The starting design is a 126-residue nanobody that sits against a helix of its target, an AlpA-family transcriptional regulator from Succinatimonas hippei.

Target sequence: MPKEKLLRPKQTAEMLGCGVSTLWRWVKTLDNFPQPKKISSKITVWKESDLLSWIEQKFSKDEFHA

Starting nanobody: QVQLVESGGGLVQAGGSLRLSCAVSGRTSSVLIVGWFRQAPGKEREFVATILWSSGSTLYADSVKGRFTISRDTAKNMVFLQMNSLKIEDTALYYCAVAERFLLGRERSESAYAYWGQGTQVTVSS

Here is the predicted structure of the unmutated complex.
Amino acid sequence: MPKEKLLRPKQTAEMLGCGVSTLWRWVKTLDNFPQPKKISSKITVWKESDLLSWIEQKFSKDEFHA
Amino acid sequence: QVQLVESGGGLVQAGGSLRLSCAVSGRTSSVLIVGWFRQAPGKEREFVATILWSSGSTLYADSVKGRFTISRDTAKNMVFLQMNSLKIEDTALYYCAVAERFLLGRERSESAYAYWGQGTQVTVSS
Repeated sequence: MPKEKLLRPKQTAEMLGCGVSTLWRWVKTLDNFPQPKKISSKITVWKESDLLSWIEQKFSKDEFHA
Repeated sequence: QVQLVESGGGLVQAGGSLRLSCAVSGRTSSVLIVGWFRQAPGKEREFVATILWSSGSTLYADSVKGRFTISRDTAKNMVFLQMNSLKIEDTALYYCAVAERFLLGRERSESAYAYWGQGTQVTVSS
């Protein structure tokens, strides 16, 4: 039984509000950006937990002001 | 689609407290961020607070920091806004909103949120 949600490139791009080509550019260019895993010759996926951790990191960078 | 219903608004004296609730239903598995916004008469709708659904990490507008607390209950699909030390300036129609996408740097912008409730009125009197 699956215990981890896996997202394909289009789903990942939608979650991040970007196009698929931008997603692949981010894989190559952004520090600590979640790396996909190839699970078959035709299927590449991201772990949702990795994407959420990256979002968390970016979310916390918007500092509170007193 | 996602549906949002706010409750808990009302009339309260300055210095008092109020707790707002937002019930989230429908396609709840796609909820990424839930925020509170408010609109006072004659003013633009403004950001109040937001929470990352997965971790509970929070962001606040400077005007409410230290007085308001956003929280969520993932088991009940609820988001709350605890409002303490209320001021007359807090009088507004309060909206909850959901984002299904993470638009980097726009967490405080209403344009990042796709689904909105009808709002609940908070009136702070002297």

Numbering is sequential along each chain rather than by an antibody scheme, and all mutations are in the binder. Structures and changes in binding alike come from computation, not experiment.

Binder Ile33, Thr50, Leu52, Ser57, Leu59 and Glu107 surround target Phe59, while binder Leu32 touches target Ile55. In CDR3, binder Phe102 lies against target Trp54, Ile55 and Lys58 and forms a backbone-to-backbone hydrogen bond with target Met15. Each mutant is built on, and compared with, the running best, initially this design.

The first mutant is p.Leu52Ile/p.Ser54Asn/p.Leu103Asp. Binder Leu52 touches target Ile55, Glu56 and Phe59, binder Ser54 touches target Leu52, and binder Leu103 touches target Gly17. It is predicted to bind far more weakly. No reliable placement emerges; altered shape in CDR2 or a new charge at a nonpolar CDR3 contact could be responsible.

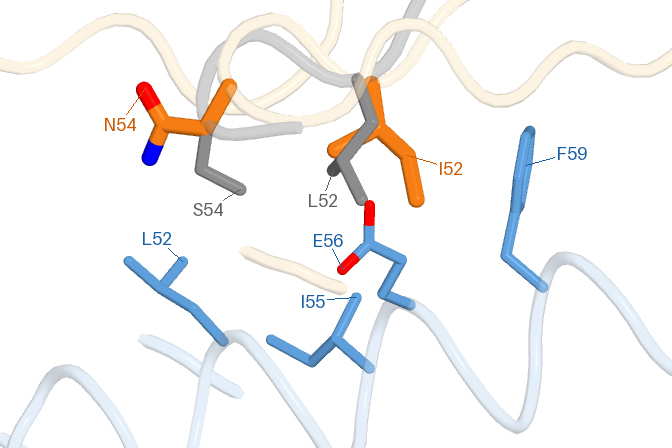
Mutations p.Leu52Ile/p.Ser54Asn near target Leu52, Ile55, Glu56 and Phe59, with old side chains gray, new ones orange and target residues blue. Each close-up shows one of several predicted models, with close polar atoms joined by dashes; the text goes by what most predictions agree on, which may be fewer bonds.

Mutation p.Leu52Pro changes only the CDR2 leucine that spans target Ile55, Glu56 and Phe59. Predicted binding is much worse, and the binding mode becomes uncertain. Proline lacks leucine's reach and restricts the backbone, so it probably both uncovers the helix and distorts the loop.

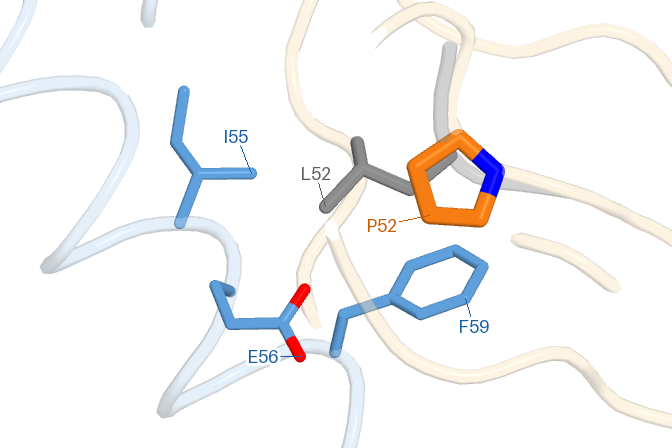
Mutation p.Leu52Pro, overlaid on the earlier pose, with target Ile55, Glu56 and Phe59.

In p.Ser55Ala/p.Thr58Ala/p.Arg108Ser, the original residues only graze target Glu56, Phe59 and Asp62, respectively. The mutant is inferior by the score. Binder Ala55 now rests against target Glu56, binder Ala58 remains marginal, and binder Ser108 has no persistent contact. Losing a positive charge near the target's acidic end may contribute, although that mutation is not isolated.

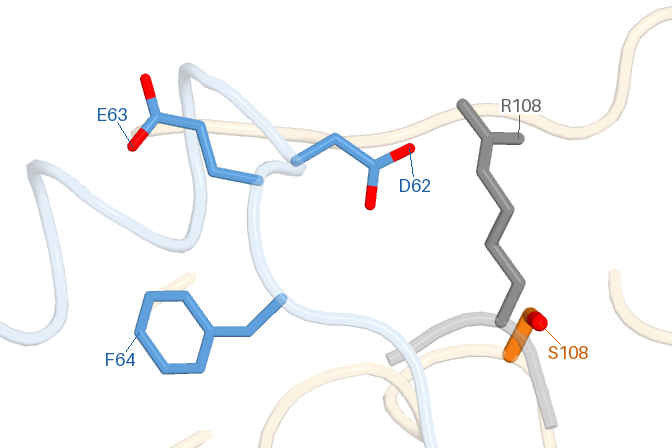
Mutation p.Arg108Ser near target Asp62, Glu63 and Phe64.

Mutant p.Leu32Phe/p.Ile51Val/p.Arg101Tyr alters all three CDRs, at residues that touch target Ile55, brush target Phe59 and meet target Gly17, in that order. It is predicted to bind worse. The complex cannot be modelled with confidence, so crowding by the new aromatic rings is only a possibility.

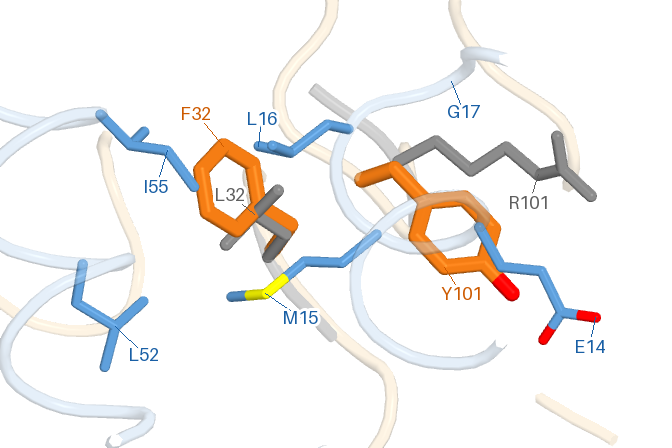
Mutations p.Leu32Phe/p.Arg101Tyr, overlaid on the earlier pose, with target Glu14 to Gly17, Leu52 and Ile55.

With p.Arg101His/p.Phe102Ile, the residues replaced are the arginine beside target Gly17 and the phenylalanine against target Trp54, Ile55 and Lys58. Weaker binding is predicted. The pose shifts: binder His101 still meets target Gly17, but binder Ile102 retains only target Ile55 and loses the backbone bond to target Met15. Binder Leu103 leaves target Gly17, and binder Leu104 reaches target Phe64. Isoleucine probably cannot fill the space the ring occupied, though the histidine may share responsibility.

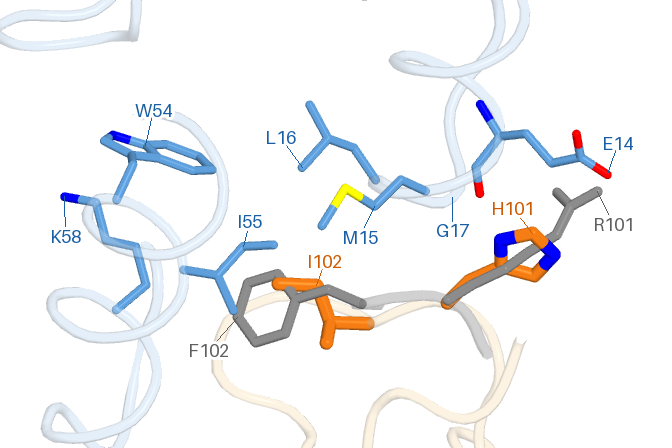
Mutations p.Arg101His/p.Phe102Ile with target Glu14 to Gly17, Trp54, Ile55 and Lys58.

Mutant p.Ser57Gly/p.Phe102Gly/p.Leu103Phe replaces the same phenylalanine, its neighbor at target Gly17, and a CDR2 serine that hydrogen-bonds to target Glu56 and touches target Phe59. By the score it is far inferior, and no dependable pose is found. The glycines remove a hydroxyl and a large nonpolar surface while loosening both loops, any of which could matter.

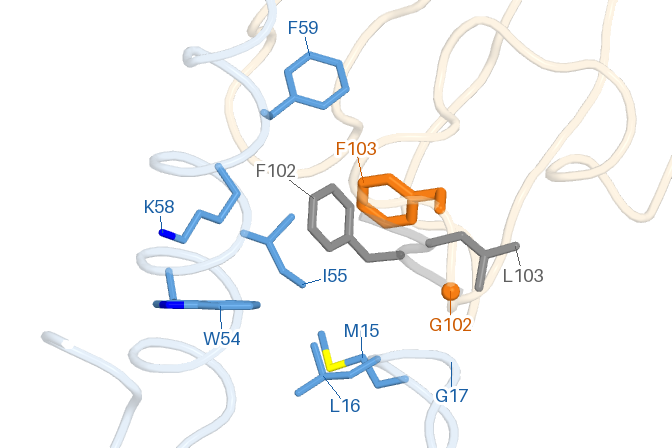
Mutations p.Phe102Gly/p.Leu103Phe, overlaid on the earlier pose, with target Met15 to Gly17, Trp54, Ile55, Lys58 and Phe59.

Mutation p.Ser55His enlarges a CDR2 residue that only skims target Glu56. This mutant is predicted to bind more tightly and becomes the running best. Binder His55 lies against both target Leu52 and Glu56, and binder Ser57 adds contact with that glutamate. A flat, polar ring plausibly suits a patch where a nonpolar side chain adjoins an acidic one.

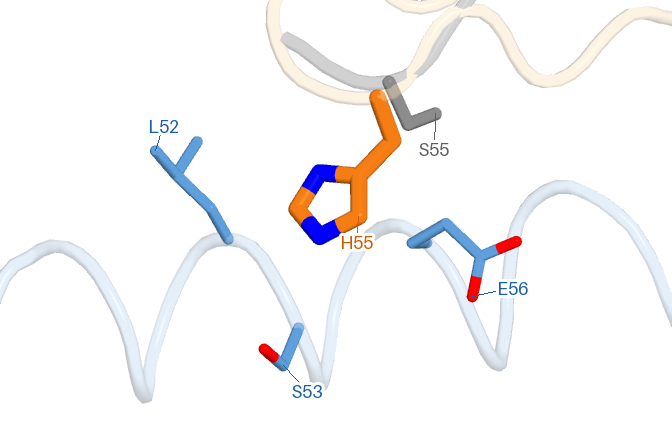
Mutation p.Ser55His with target Leu52, Ser53 and Glu56.

In p.Leu59Phe/p.Arg101Asn, the outgoing leucine touches target Phe59 and the outgoing arginine touches target Gly17. The prediction is for much weaker binding. Without a trustworthy pose the cause is unclear: the ring may be too bulky, or the asparagine too short.

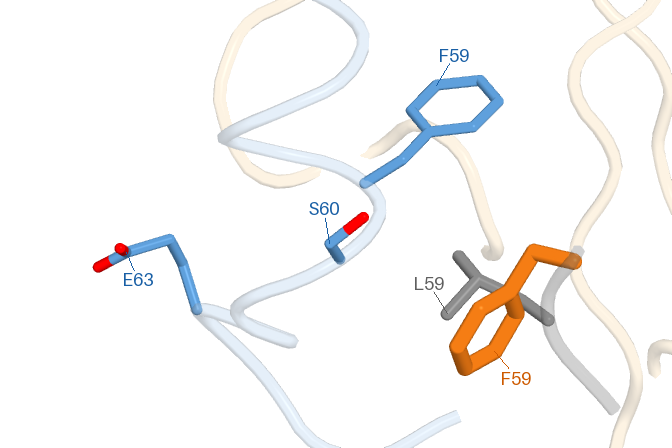
Mutation p.Leu59Phe near target Phe59, Ser60 and Glu63.

Mutant p.Thr50Val/p.Ile51Leu changes a CDR2 threonine that contacts target Phe59 and an isoleucine that hardly reaches it. Predicted binding is essentially unchanged, and the running best is retained. The contacts stay the same too. Valine resembles threonine in size and shape, which suggests that the hydroxyl matters little here.

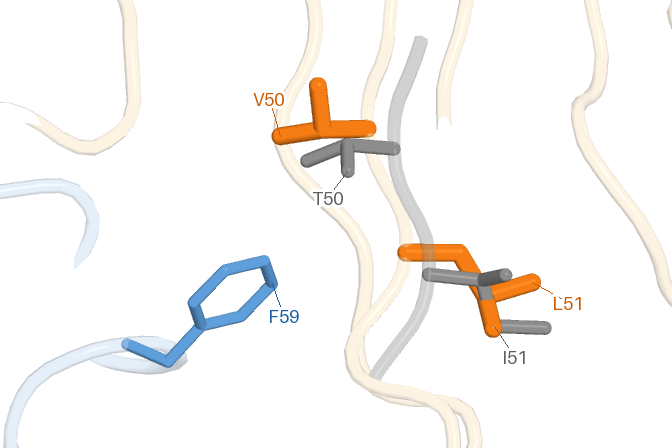
Mutations p.Thr50Val/p.Ile51Leu beside target Phe59.

Mutant p.Leu59Lys/p.Arg101Gln returns to the leucine at target Phe59 and the arginine at target Gly17. It is superior by the score, and both mutations are carried forward. The new residues keep those contacts and add hydrogen bonds, binder Lys59 to the backbone of target Phe59 and binder Gln101 to that of target Glu14. Binder Phe102 also reaches target Phe59, while binder Leu32 trades target Ile55 for Met15. Long side chains with polar tips seem able to reach exposed backbone near the helix ends, although the two contributions cannot be separated.

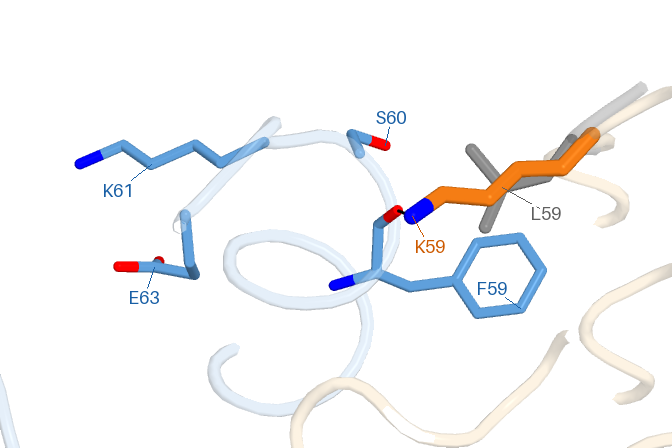
Mutation p.Leu59Lys with target Phe59, Ser60, Lys61 and Glu63.

Mutant p.His55Ser/p.Lys59Leu/p.Phe102Leu reverts the histidine at target Leu52 and Glu56 and the lysine bonded to target Phe59, and replaces the ring amid target Trp54, Ile55, Lys58 and Phe59. It is predicted to bind far worse, with no well-defined placement. Undoing earlier changes and shrinking a central side chain probably compound each other.

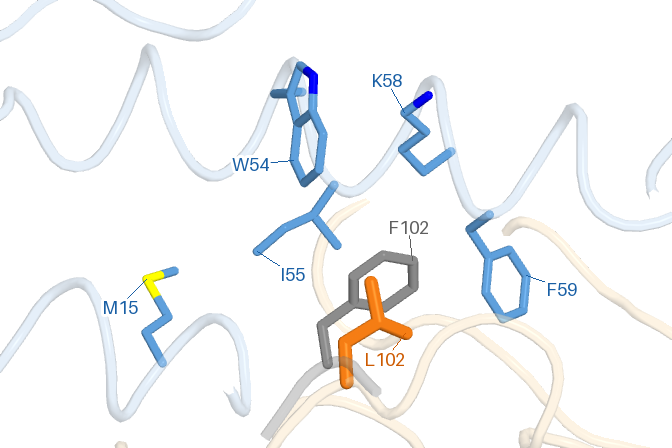
Mutation p.Phe102Leu with target Met15, Trp54, Ile55, Lys58 and Phe59.

Mutation p.Ile51Trp acts on a residue in only glancing contact with target Phe59. The mutant is predicted to bind more weakly. Binder Trp51 is just as marginal, while binder Lys59 gains a salt bridge to target Asp62 and binder Glu107 comes close to that same negative charge. Repulsion or strain within the nanobody could contribute, but the contacts give no clear explanation.

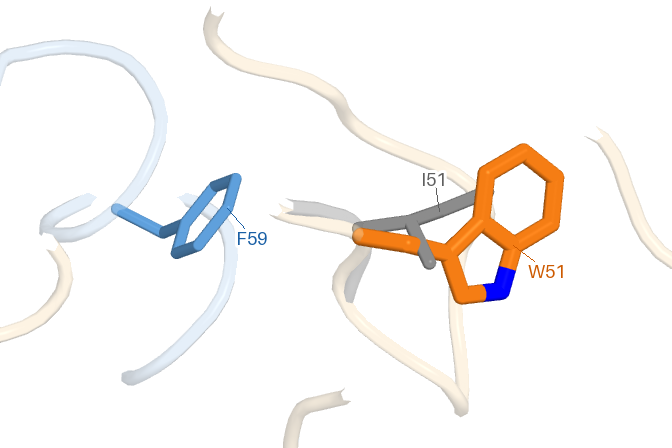
Mutation p.Ile51Trp near target Phe59.

Mutation p.Gln101Gly removes the side chain that bonds to the backbone of target Glu14 and touches target Gly17. The result is inferior by the score. Binder Gly101 only brushes target Glu14 and Met15, binder Leu104 leaves target Lys58, and binder Leu32 moves from target Met15 back to Ile55. Binder Lys59 and Glu107 again approach target Asp62, with attraction and repulsion respectively. The glutamine probably helps hold CDR3 in place, whereas glycine lets it loosen.

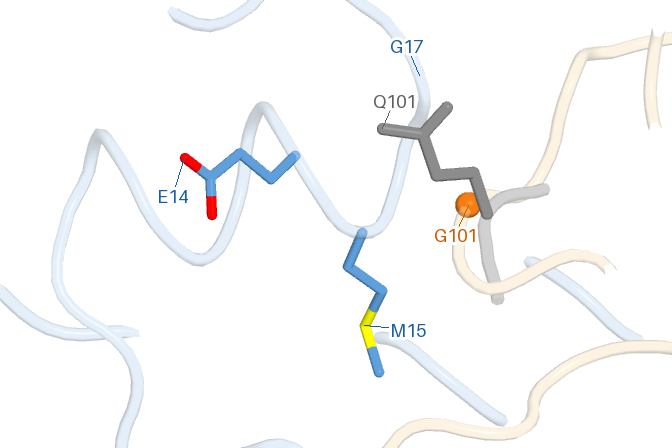
Mutation p.Gln101Gly with target Glu14, Met15 and Gly17.

In p.Ser57Thr/p.Leu104Met/p.Glu107Gln, the original serine bonds to target Glu56, the leucine touches target Lys58, and both the serine and glutamate touch target Phe59. This mutant is predicted to bind better and becomes the running best. Binder Thr57 keeps the hydrogen bond and lies against target Glu56 and Phe59, binder Met104 extends to target Trp26 and Trp54 as well as Lys58, and binder Gln107 stays on target Phe59. Binder Lys59 bonds to the backbone of target Ser60, and binder Leu32 leaves target Met15. Wider nonpolar contact and less negative charge near target Asp62 are plausible benefits, but neither is tested alone.

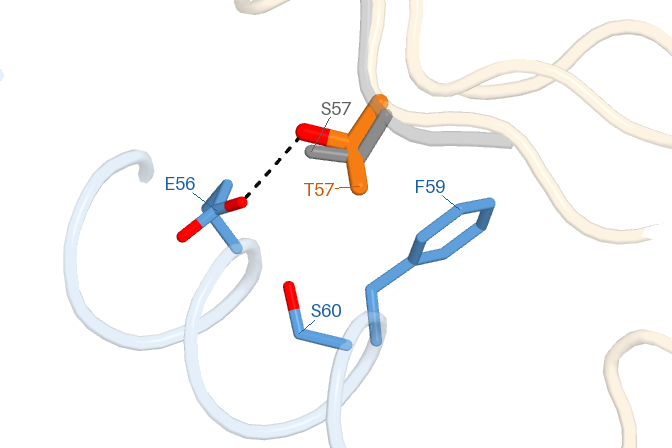
Mutation p.Ser57Thr with target Glu56, Phe59 and Ser60.

Mutant p.Ser54Glu/p.His55Thr changes adjacent CDR2 residues that both touch target Leu52, with the histidine also touching target Glu56. Much weaker binding is predicted. Binder Glu54 still meets target Leu52, but binder Thr55 reaches only target Glu56. The loss may reflect the missing ring, an added acid near the target's glutamate, or both.

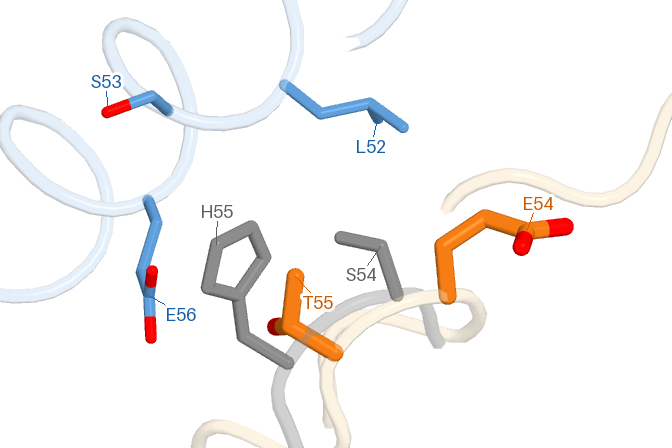
Mutations p.Ser54Glu/p.His55Thr with target Leu52, Ser53 and Glu56.

Mutation p.Gln107Trp replaces a CDR3 residue resting against target Phe59. It is predicted to bind worse than the running best. Binder Trp107 touches target Phe59 and Asp62, but binder Leu103 loses target Gly17 and binder Met104 exchanges target Lys58 for Phe64. The large ring appears to gain its contact by displacing the rest of the loop.

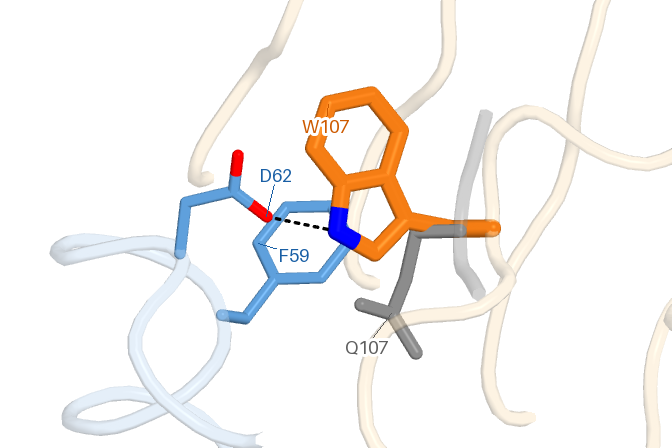
Mutation p.Gln107Trp with target Phe59 and Asp62.

Mutant p.Thr50Ile/p.His55Asn alters the threonine beside target Phe59 and the histidine across target Leu52 and Glu56. The score places it as far inferior. Binder Ile50 keeps its contact, but binder Asn55 no longer reaches target Leu52. Binder Ser54 gains a hydrogen bond to target Glu56 as binder Thr57 loses its hold there, and binder Met104 leaves target Lys58. Either the bulkier isoleucine or the smaller asparagine could be unsettling CDR2.

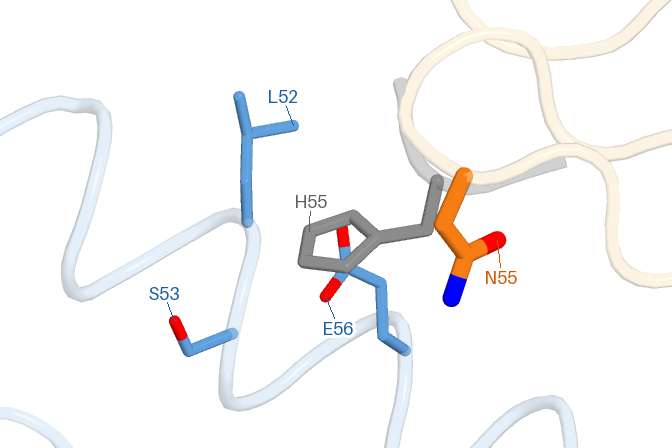
Mutation p.His55Asn with target Leu52, Ser53 and Glu56.

Mutation p.His55Arg changes only the histidine at target Leu52 and Glu56. Predicted binding is weaker. Binder Arg55 keeps both contacts, forms a salt bridge with target Glu56, and hydrogen-bonds to target Ser53 and the backbone of target Ser49, while binder Ser54 loses target Leu52. These contacts do not readily explain the result; exposed polar bonds may not repay the cost of desolvating and ordering a long side chain.

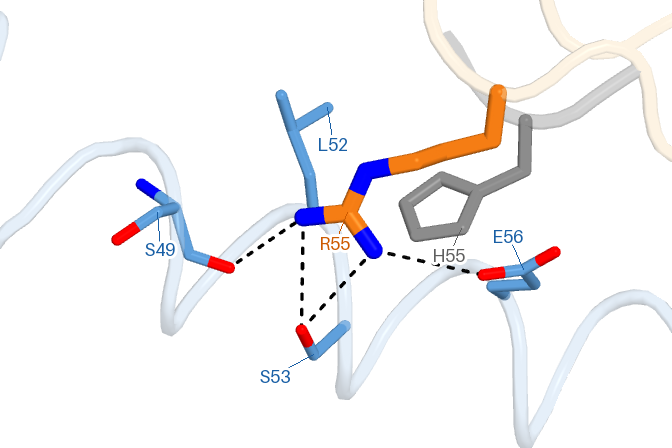
Mutation p.His55Arg with target Ser49, Leu52, Ser53 and Glu56.

Mutation p.Phe102His exchanges the ring that lies against target Trp54, Ile55, Lys58 and Phe59. The mutant is predicted to bind far more weakly. Binder His102 keeps the backbone bond to target Met15 and most neighbors, gaining target Leu16 but losing Phe59. Binder Gln107 gains a bond to the backbone of target Phe59, yet binder Gln101 loses its bond to target Glu14, and binder Leu103 and Met104 leave target Gly17 and Lys58. A smaller, polar ring evidently suits this largely nonpolar site poorly, in line with the other replacements tried here.

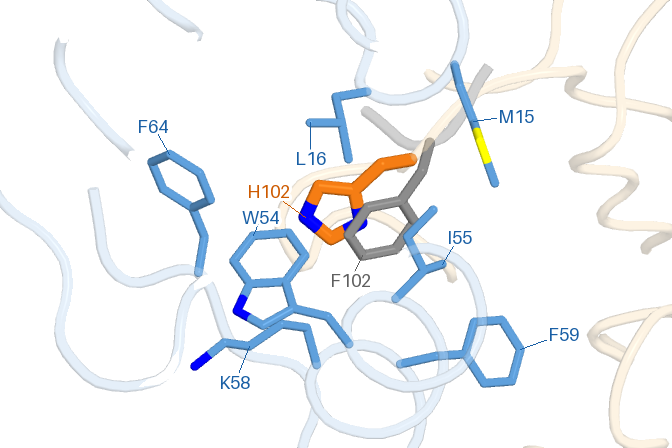
Mutation p.Phe102His with target Met15, Leu16, Trp54, Ile55, Lys58, Phe59 and Phe64.

The best design overall carries p.Ser55His/p.Ser57Thr/p.Leu59Lys/p.Arg101Gln/p.Leu104Met/p.Glu107Gln and is predicted to bind far better than the start. In its confidently modelled interface, binder Leu32 touches target Ile55, binder Lys59 runs along target Phe59, Ser60, Asp62 and Glu63, and binder Arg108 forms a salt bridge with target Glu63.

Final sequence: QVQLVESGGGLVQAGGSLRLSCAVSGRTSSVLIVGWFRQAPGKEREFVATILWSHGTTKYADSVKGRFTISRDTAKNMVFLQMNSLKIEDTALYYCAVAEQFLMGRQRSESAYAYWGQGTQVTVSS

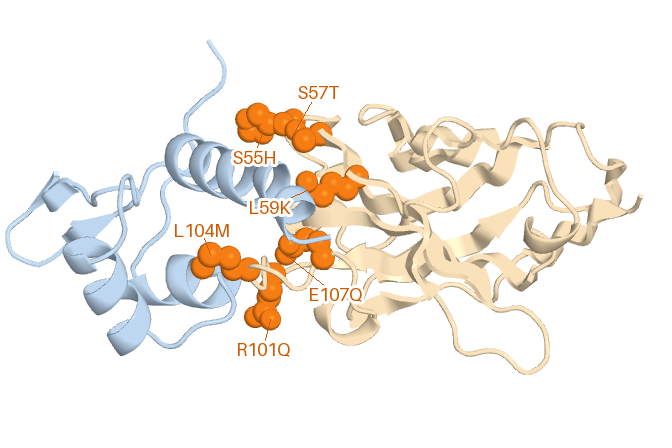
The whole final complex, with the target pale blue, the binder pale orange and side chains that differ from the start as orange spheres.

For this target, the predictions favor covering the helix face formed by target Trp54, Ile55, Lys58 and Phe59 with well-fitted nonpolar side chains. That means phenylalanine at binder position 102, with its backbone bonded to target Met15, leucine at binder 52, and a small residue such as threonine or valine at binder 50. Around this core they favor histidine at binder 55, across target Leu52 and Glu56, and glutamine at binder 101, reaching the backbone of target Glu14. Supported only in combinations are threonine at binder 57 for target Glu56, lysine at binder 59 near the acidic helix end, flexible methionine at binder 104 for the target tryptophans, and neutral glutamine at binder 107.

The predictions argue against a smaller or more polar residue at binder 102, proline at 52, glycine at 101, arginine at 55 and tryptophan at 51 or 107, and more tentatively against acids near target Glu56 or Asp62. Added contacts are not enough in themselves, since several mutants that gain a salt bridge or hydrogen bond are predicted to bind worse.